# Tuning a nanobody against a RelE/ParE family toxin

The target is a type II toxin-antitoxin system RelE/ParE family toxin from a Flavobacteriales bacterium: MTLEVSTSARQRLLGIWKRIRDGSSVERAEKVEERLLLRANELLAEPLKGPPEPHLAELNEGHRFLLLGRYKIIYRIIGEVIHITDFFDTKQHPSRMRG

The starting binder is a 121-residue nanobody: QVQLVESGGGLVQAGGSLRLSCAASGFTEIIVMMHWYRQAPGKEREWVAAIIVSDGSTHYADSVKGRFTISRDNAKNTVYLQMNSLKPEDTAVYYCNVEAEDPDLFNYDYWGQGTQVTVSS

Predicted structure:
């Protein structure tokens, strides 16, 4: 299995990093980014560990999530590839979640 | 010291009901999600249900939707699995699993020892 982070998810991760940098510090922003990426990499060993994501259920594309703090890591599995589709801040409205 | 104590398993006839409990104690981390898993003899452990602590949302495997309900006591770190319309294929050891987070956002998985559920035809 391989893991791929979509362009959209990378943009969301950068947005999270900038918000934390501006609200706290570069050091805290880098720590949170590292933890989000480490959390996502757990899927390489356990691809089905995340429960189904109900906010994306109507897409019927098998989206799942992992939690880290207030963030969800949204992903789906296509063949032997794990696609990270979003790093979603649960303080945002669920309609902004990307599949 | 972290302890997870499952209870409520037993022998029940098909069509019957059981309620499993898992009492969680001794955590220094913040509990973020609680799960039930099961393992039948000769099979891999499978995920059954989860509840997210922060918002109470619930999630189920397709094989148990409509028959099983996960809930938790908001005053205690206790999670329940109400199992209705039980079938022989639900026979398994049921395990409580707790995901917890420390302040550095490291995740930890804790497992109970399991409780046997046997559904006779």
């Amino acid at each position: 299995m391989t893991l791929e982070v979509s362009t959209s998810a990378r943009q969301r991760l950068l947005g999270i990093w900038k918000r934390i940098r501006d609200g706290s510090s570069v050091e805290r922003a880098e720590k949170v980014e590292e933890r989000l990426l480490l959390r996502a990499n757990e899927l390489l060993a356990e691809p089905l560990k995340g429960p189904p994501e109900p906010h994306l259920a109507e897409l019927n594309e098998g989206h799942r999530f992992l939690l880290l703090g207030r963030y969800k890591i949204i992903y789906r599995i296509i063949g032997e590839v794990i696609h990270i589709t979003d790093f979603f801040d649960t303080k945002q409205h669920p309609s902004r979640m990307r599949g | 010291q972290v302890q997870l104590v499952e209870s409520g398993g037993g022998l029940v006839q098909a069509g019957g009901s059981l309620r499993l409990s898992c009492a969680a104690s001794g955590f220094t981390e913040i509990i973020v999600m609680m799960h039930w898993y099961r393992q039948a003899p000769g099979k891999e452990r499978e995920w059954v249900a989860a509840i997210i602590v922060s918002d109470g949302s619930t999630h189920y495997a397709d094989s148990v939707k409509g028959r099983f309900t996960i809930s938790r006591d908001n005053a205690k770190n206790t999670v329940y699995l109400q199992m209705n319309s039980l079938k022989p294929e639900d026979t398994a050891v049921y395990y409580c699993n707790v995901e917890a987070e420390d302040p550095d956002l490291f995740n930890y998985d804790y497992w109970g020892q399991g409780t046997q559920v046997t559904v006779s035809s």

Numbering runs sequentially along each chain, not by an antibody scheme. The site includes a positively charged target helix bearing R28, K31, R35 and R39, strand residues F65, L67 and L68, and a loop with P51, P52 and P54. The nanobody's CDR3 loop lies along the helix, while CDR1, CDR2 and framework residue W47 cover the hydrophobic patch.

All structures and binding outcomes here are computed, not measured. Each trial modifies the best design so far, called the template.

## Trial 1: F106→R

In CDR3, F106 rests against target R35. How does F106→R alter the interaction?

Result: The predicted interaction is enhanced, and this becomes the template. R106 still lies against R35, while binder I52 loses touch with target L67. Arginines can stack despite their like charges, but the contacts do not explain the gain.

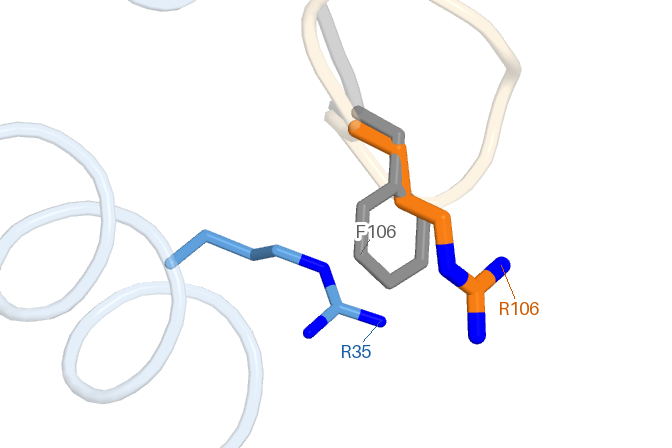
F106→R beside target R35, with the old side chain gray, the new one orange and the target blue. Here and below, any dashes link polar atoms that lie close in one sampled model; the text counts only contacts that most of the models share.

## Trial 2: I31→P and N107→V

I31 in CDR1 has no steady target contact, while N107 in CDR3 touches and hydrogen-bonds to target R39. Is weaker binding predicted with I31→P and N107→V together?

Result: No, better binding is expected, and both swaps join the template. P31 also makes no steady contact, V107 meets R39 without the hydrogen bond, and binder E101 loses contact with target L68. Proline may stiffen its loop, or valine may suit arginine's hydrocarbon stem, but neither swap is tested alone.

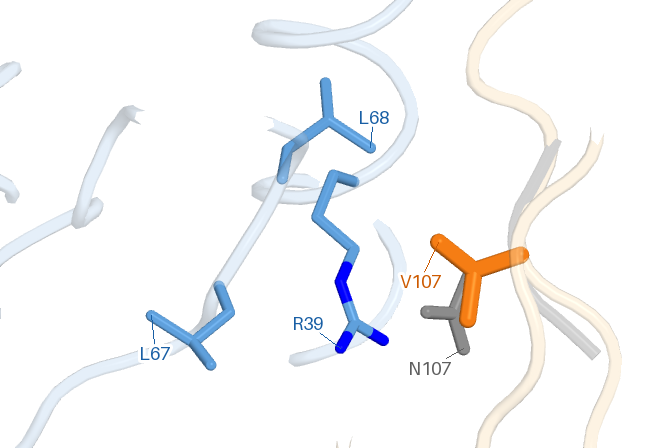
N107→V with target R39, L67 and L68.

## Trial 3: V32→E

The binder's V32, in CDR1, only grazes target L67. If V32→E is introduced, is binding predicted to drop?

Result: Yes, it is predicted to drop, so the template stands. E32 finds no steady partner, although binder E101 gains contact with target L68. A charge may be unwelcome at the edge of the hydrophobic patch.

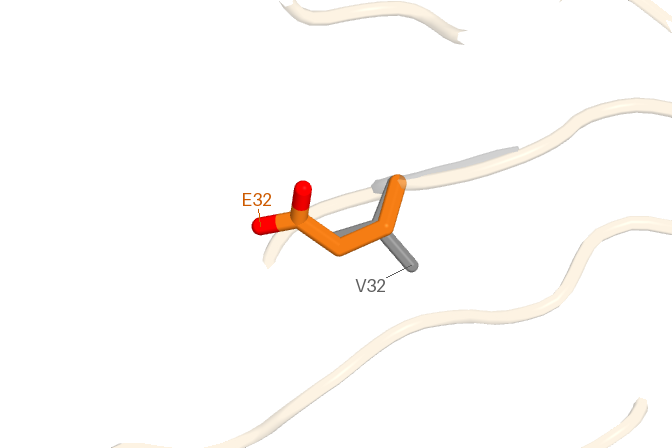
The binder's V32→E, with no target residue close enough to draw.

## Trial 4: E99→L

E99 in CDR3 forms a salt bridge with target R39. Can I order E99→L without worrying about losing predicted binding?

Result: No, predicted binding falls sharply, and E99 stays. Leucine still touches R39 but cannot pair with its charge, which probably accounts for the loss.

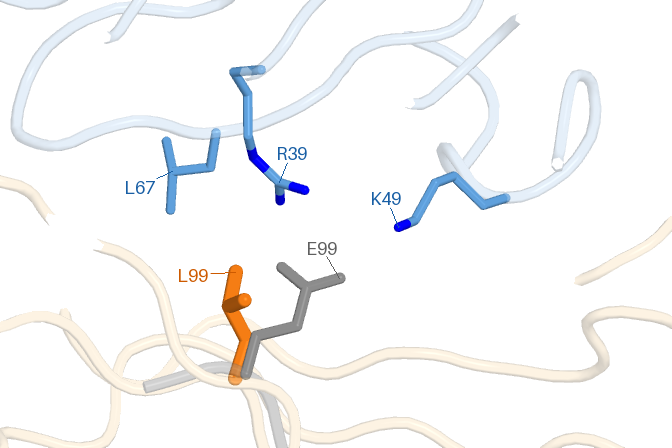
E99→L with target R39, K49 and L67.

## Trial 5: E99→I and R106→K

Binder E99 pairs with target R39, and binder R106 lies against target R35. Claim: a variant with E99→I and R106→K is predicted to bind about as well as the template. True or false?

Result: False; it is predicted to bind far worse, and neither swap is kept. The complex cannot be modelled reliably enough to read contacts. Losing the salt bridge would fit trial 4, but the lysine's share is unknown.

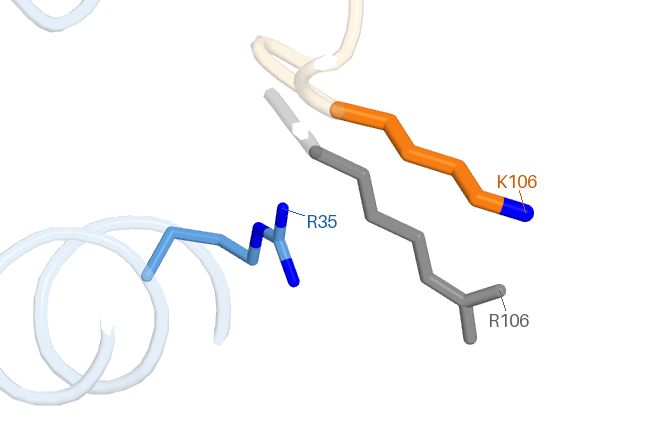
R106→K beside target R35.

## Trial 6: E99→F

Here an aromatic ring replaces the CDR3 glutamate that bridges to target R39. What does E99→F do to the interaction?

Result: The modelled interaction is greatly diminished, and the template is unchanged. F99 touches R39, but binder R106 and V107 lose their packing against target R35 and R39, respectively. As with leucine, hydrophobic contact seems a poor substitute for the charge pair.

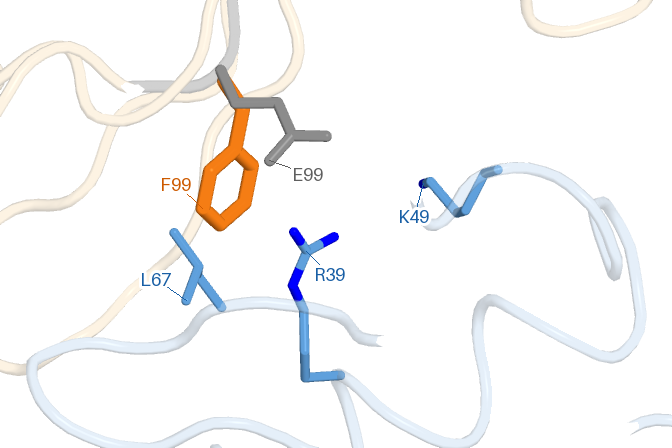
E99→F with target R39, K49 and L67.

## Trial 7: L105→D

L105 in CDR3 nestles among target V32, R35 and L68. Is weaker binding expected from L105→D?

Result: Yes, much weaker binding is predicted, so L105 stays. Aspartate keeps touching R35 and forms a salt bridge with target R28, while binder D104 gains one with R35. The contacts with V32 and L68 vanish, however, suggesting that hydrophobic fit matters more here than added charge pairing.

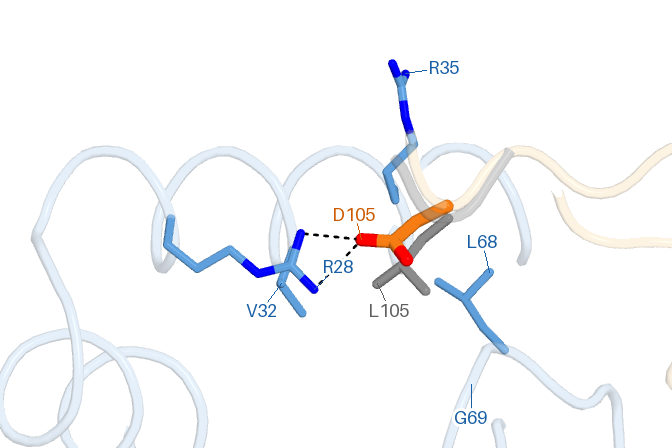
L105→D among target R28, V32, R35, L68 and G69.

## Trial 8: V107→E

V107 in CDR3 leans on target R39. Assume V107→E is made: is binding predicted to fall?

Result: Yes, it is predicted to fall steeply, and the swap is dropped. No dependable binding arrangement emerges, so any reason is tentative. Although R39 is positive, the new acid may be repelled by nearby target E42 or compete with binder E99.

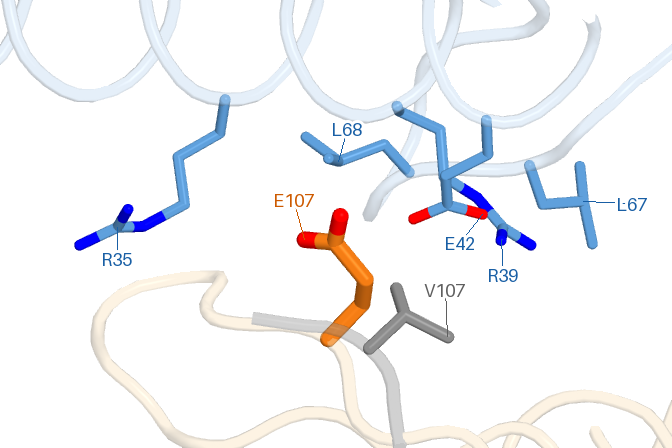
V107→E with target R35, R39, E42, L67 and L68.

## Trial 9: L105→F

Binder L105 sits against target V32, R35 and L68, and phenylalanine is a larger hydrophobic residue. Can I order L105→F and keep the same predicted binding?

Result: No, binding is expected to drop, and the template keeps leucine. The ring retains those partners and also reaches target R28 and G69. The longer reach brings no benefit, perhaps because leucine's shape fits the space better.

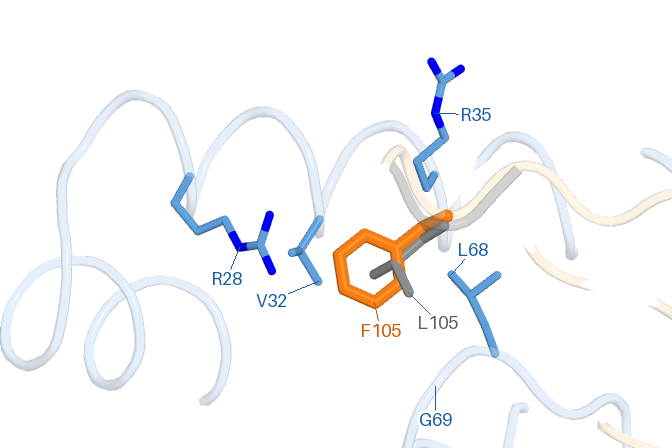
L105→F among target R28, V32, R35, L68 and G69.

## Trial 10: H59→V

H59 in CDR2 contacts target P51, P54 and F65. Claim: the H59→V variant and the template are expected to bind about equally. True or false?

Result: False; the variant is predicted to bind better and becomes the template. Valine keeps P51 and P54 and trades F65 for target P52. A compact nonpolar side chain plausibly suits these proline rings. Binder D109 also no longer sits close to target E42, which may ease repulsion.

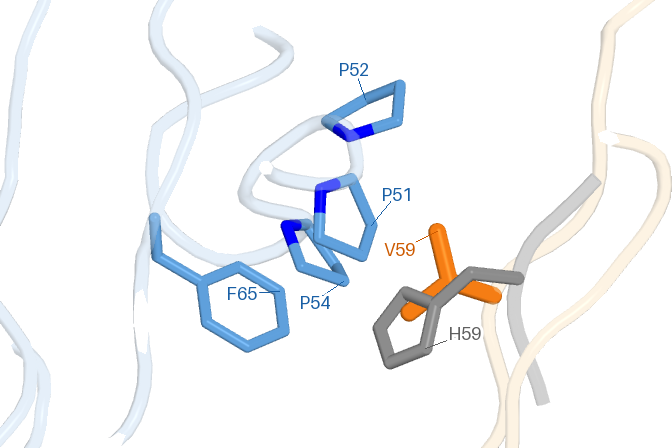
H59→V with target P51, P52, P54 and F65.

## Trial 11: A50→P

A50 in CDR2 makes only glancing contact with target P51. How does A50→P change the interaction?

Result: The predicted interaction is much diminished, so alanine stays. The new proline and binder M33 both settle against P51, and binder E101 meets target L68, but framework W47 loses its contact with P51. Proline may distort the binder's strand or displace the tryptophan.

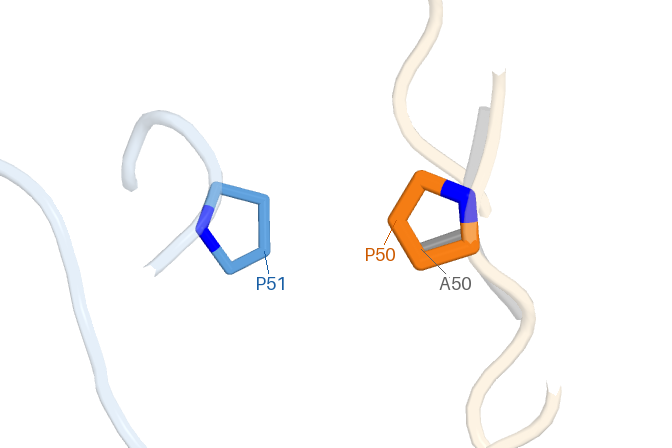
A50→P beside target P51.

## Trial 12: V107→T

Binder V107 rests on target R39, and threonine exchanges one of its methyl groups for a hydroxyl. Is the V107→T variant expected to bind less well than the template?

Result: No, comparable binding is expected, and the template keeps valine. T107 still contacts R39, and binder E101 picks up target L68. A small, branched, uncharged side chain seems sufficient here.

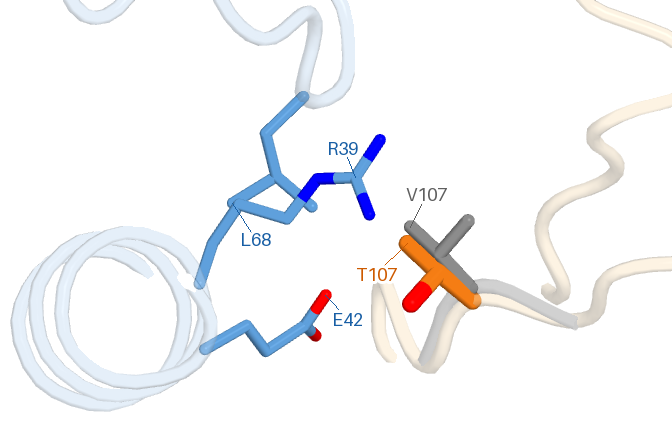
V107→T with target R39, E42 and L68.

## Trial 13: P103→D

P103 in CDR3 just brushes target R28. Suppose P103→D is introduced: is binding predicted to drop?

Result: No, it is predicted to stay about level, and the swap is not carried forward. Aspartate makes no lasting target contact, so this position probably contributes little to the interface.

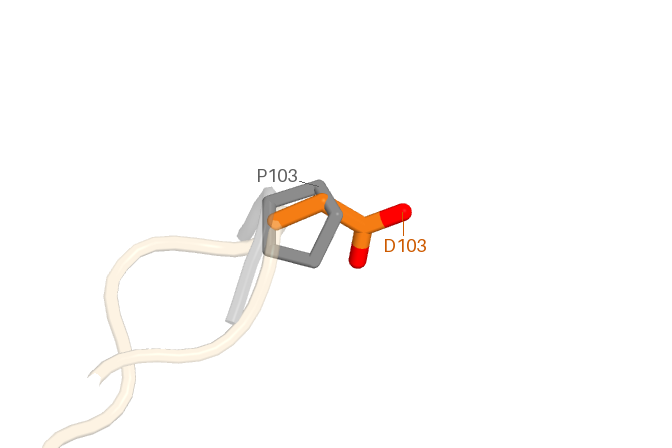
P103→D, with no target residue near enough to draw.

## Trial 14: D104→Q

D104 in CDR3 has a salt bridge with target K31 and a backbone hydrogen bond to target R35. Can I order D104→Q without fear of losing predicted binding?

Result: Yes, binding is predicted to hold about steady, though the template keeps D104. Glutamine lies against K31 without either bond, and binder L105 loses contact with target V32. This salt bridge may be worth little because water competes for the charges.

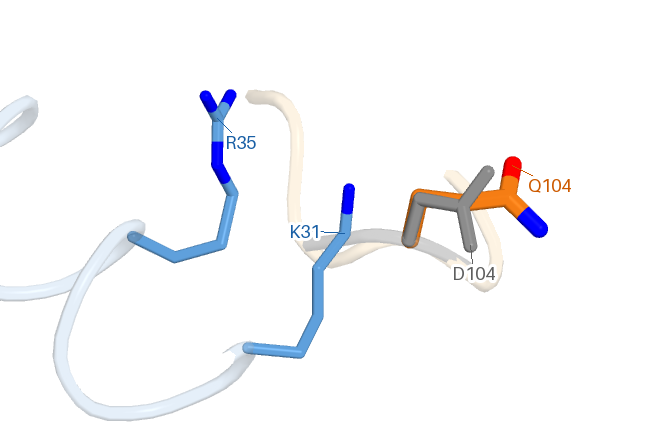
D104→Q with target K31 and R35.

## Trial 15: E101→I

E101 in CDR3 hydrogen-bonds to the backbone of target G69. Claim: E101→I leaves computed binding about the same. True or false?

Result: False; predicted binding is worse, and E101 stays. Isoleucine contacts target L68, and binder V32 now rests on target L67. That hydrophobic contact apparently does not repay the lost hydrogen bond.

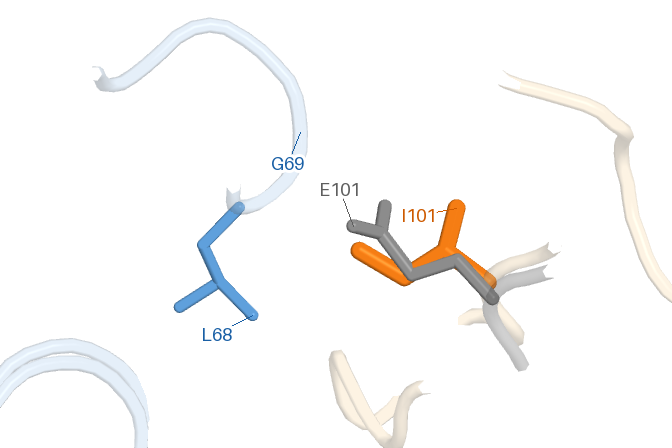
E101→I with target L68 and G69.

## Trial 16: I52→W and E101→V

I52 in CDR2 touches target F65, while binder E101 bonds to the backbone of target G69. How do I52→W and E101→V together alter the interaction?

Result: The computed interaction is greatly diminished, and neither swap is kept. The binder cannot be placed with confidence. Valine cannot make the glutamate's hydrogen bond, and tryptophan may crowd the patch, but their effects cannot be separated.

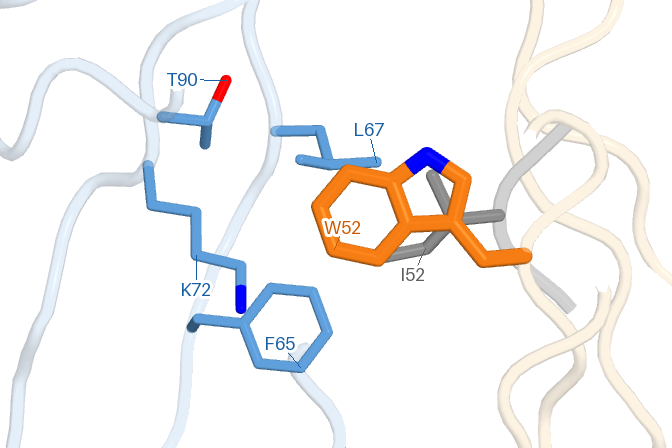
I52→W with target F65, L67, K72 and T90.

## What this target wants from a binder

The best design carries I31→P, H59→V, F106→R and N107→V. Its interface is confidently modelled, and it is predicted to bind far better than the start.

Its sequence is: QVQLVESGGGLVQAGGSLRLSCAASGFTEIPVMMHWYRQAPGKEREWVAAIIVSDGSTVYADSVKGRFTISRDNAKNTVYLQMNSLKPEDTAVYYCNVEAEDPDLRVYDYWGQGTQVTVSS

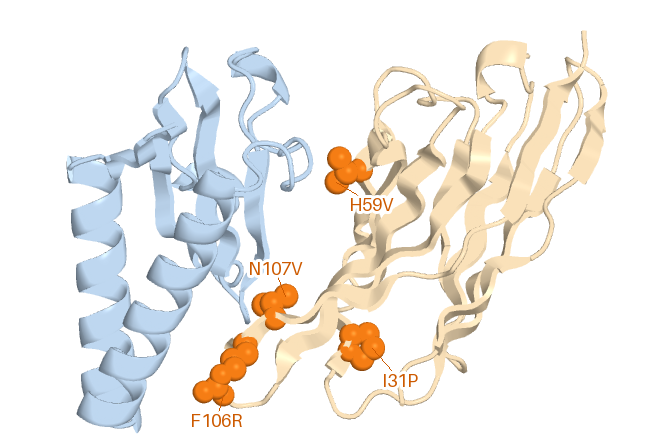
The final complex, with the target pale blue, the binder pale orange and the side chains that differ from the start as orange spheres.

In CDR3, the predictions favor glutamate at 99 to pair with target R39, glutamate at 101 to reach the backbone of target G69, and leucine at 105 against target V32, R35 and L68. They prefer arginine to phenylalanine at 106 and accept valine or threonine at 107. Binder positions 103 and 104 tolerate the swaps tried.

On the hydrophobic patch, they favor valine at binder position 59 against the target's prolines. Binder M33, W47 and I52 complete this surface, though none is changed on its own.

The predictions argue against hydrophobic replacements at binder positions 99 and 101, acids at 32, 105 and 107, phenylalanine at 105 and proline at 50. Despite the target's positive helix, no added acid improves predicted binding, so each side chain is best matched to its immediate neighbors.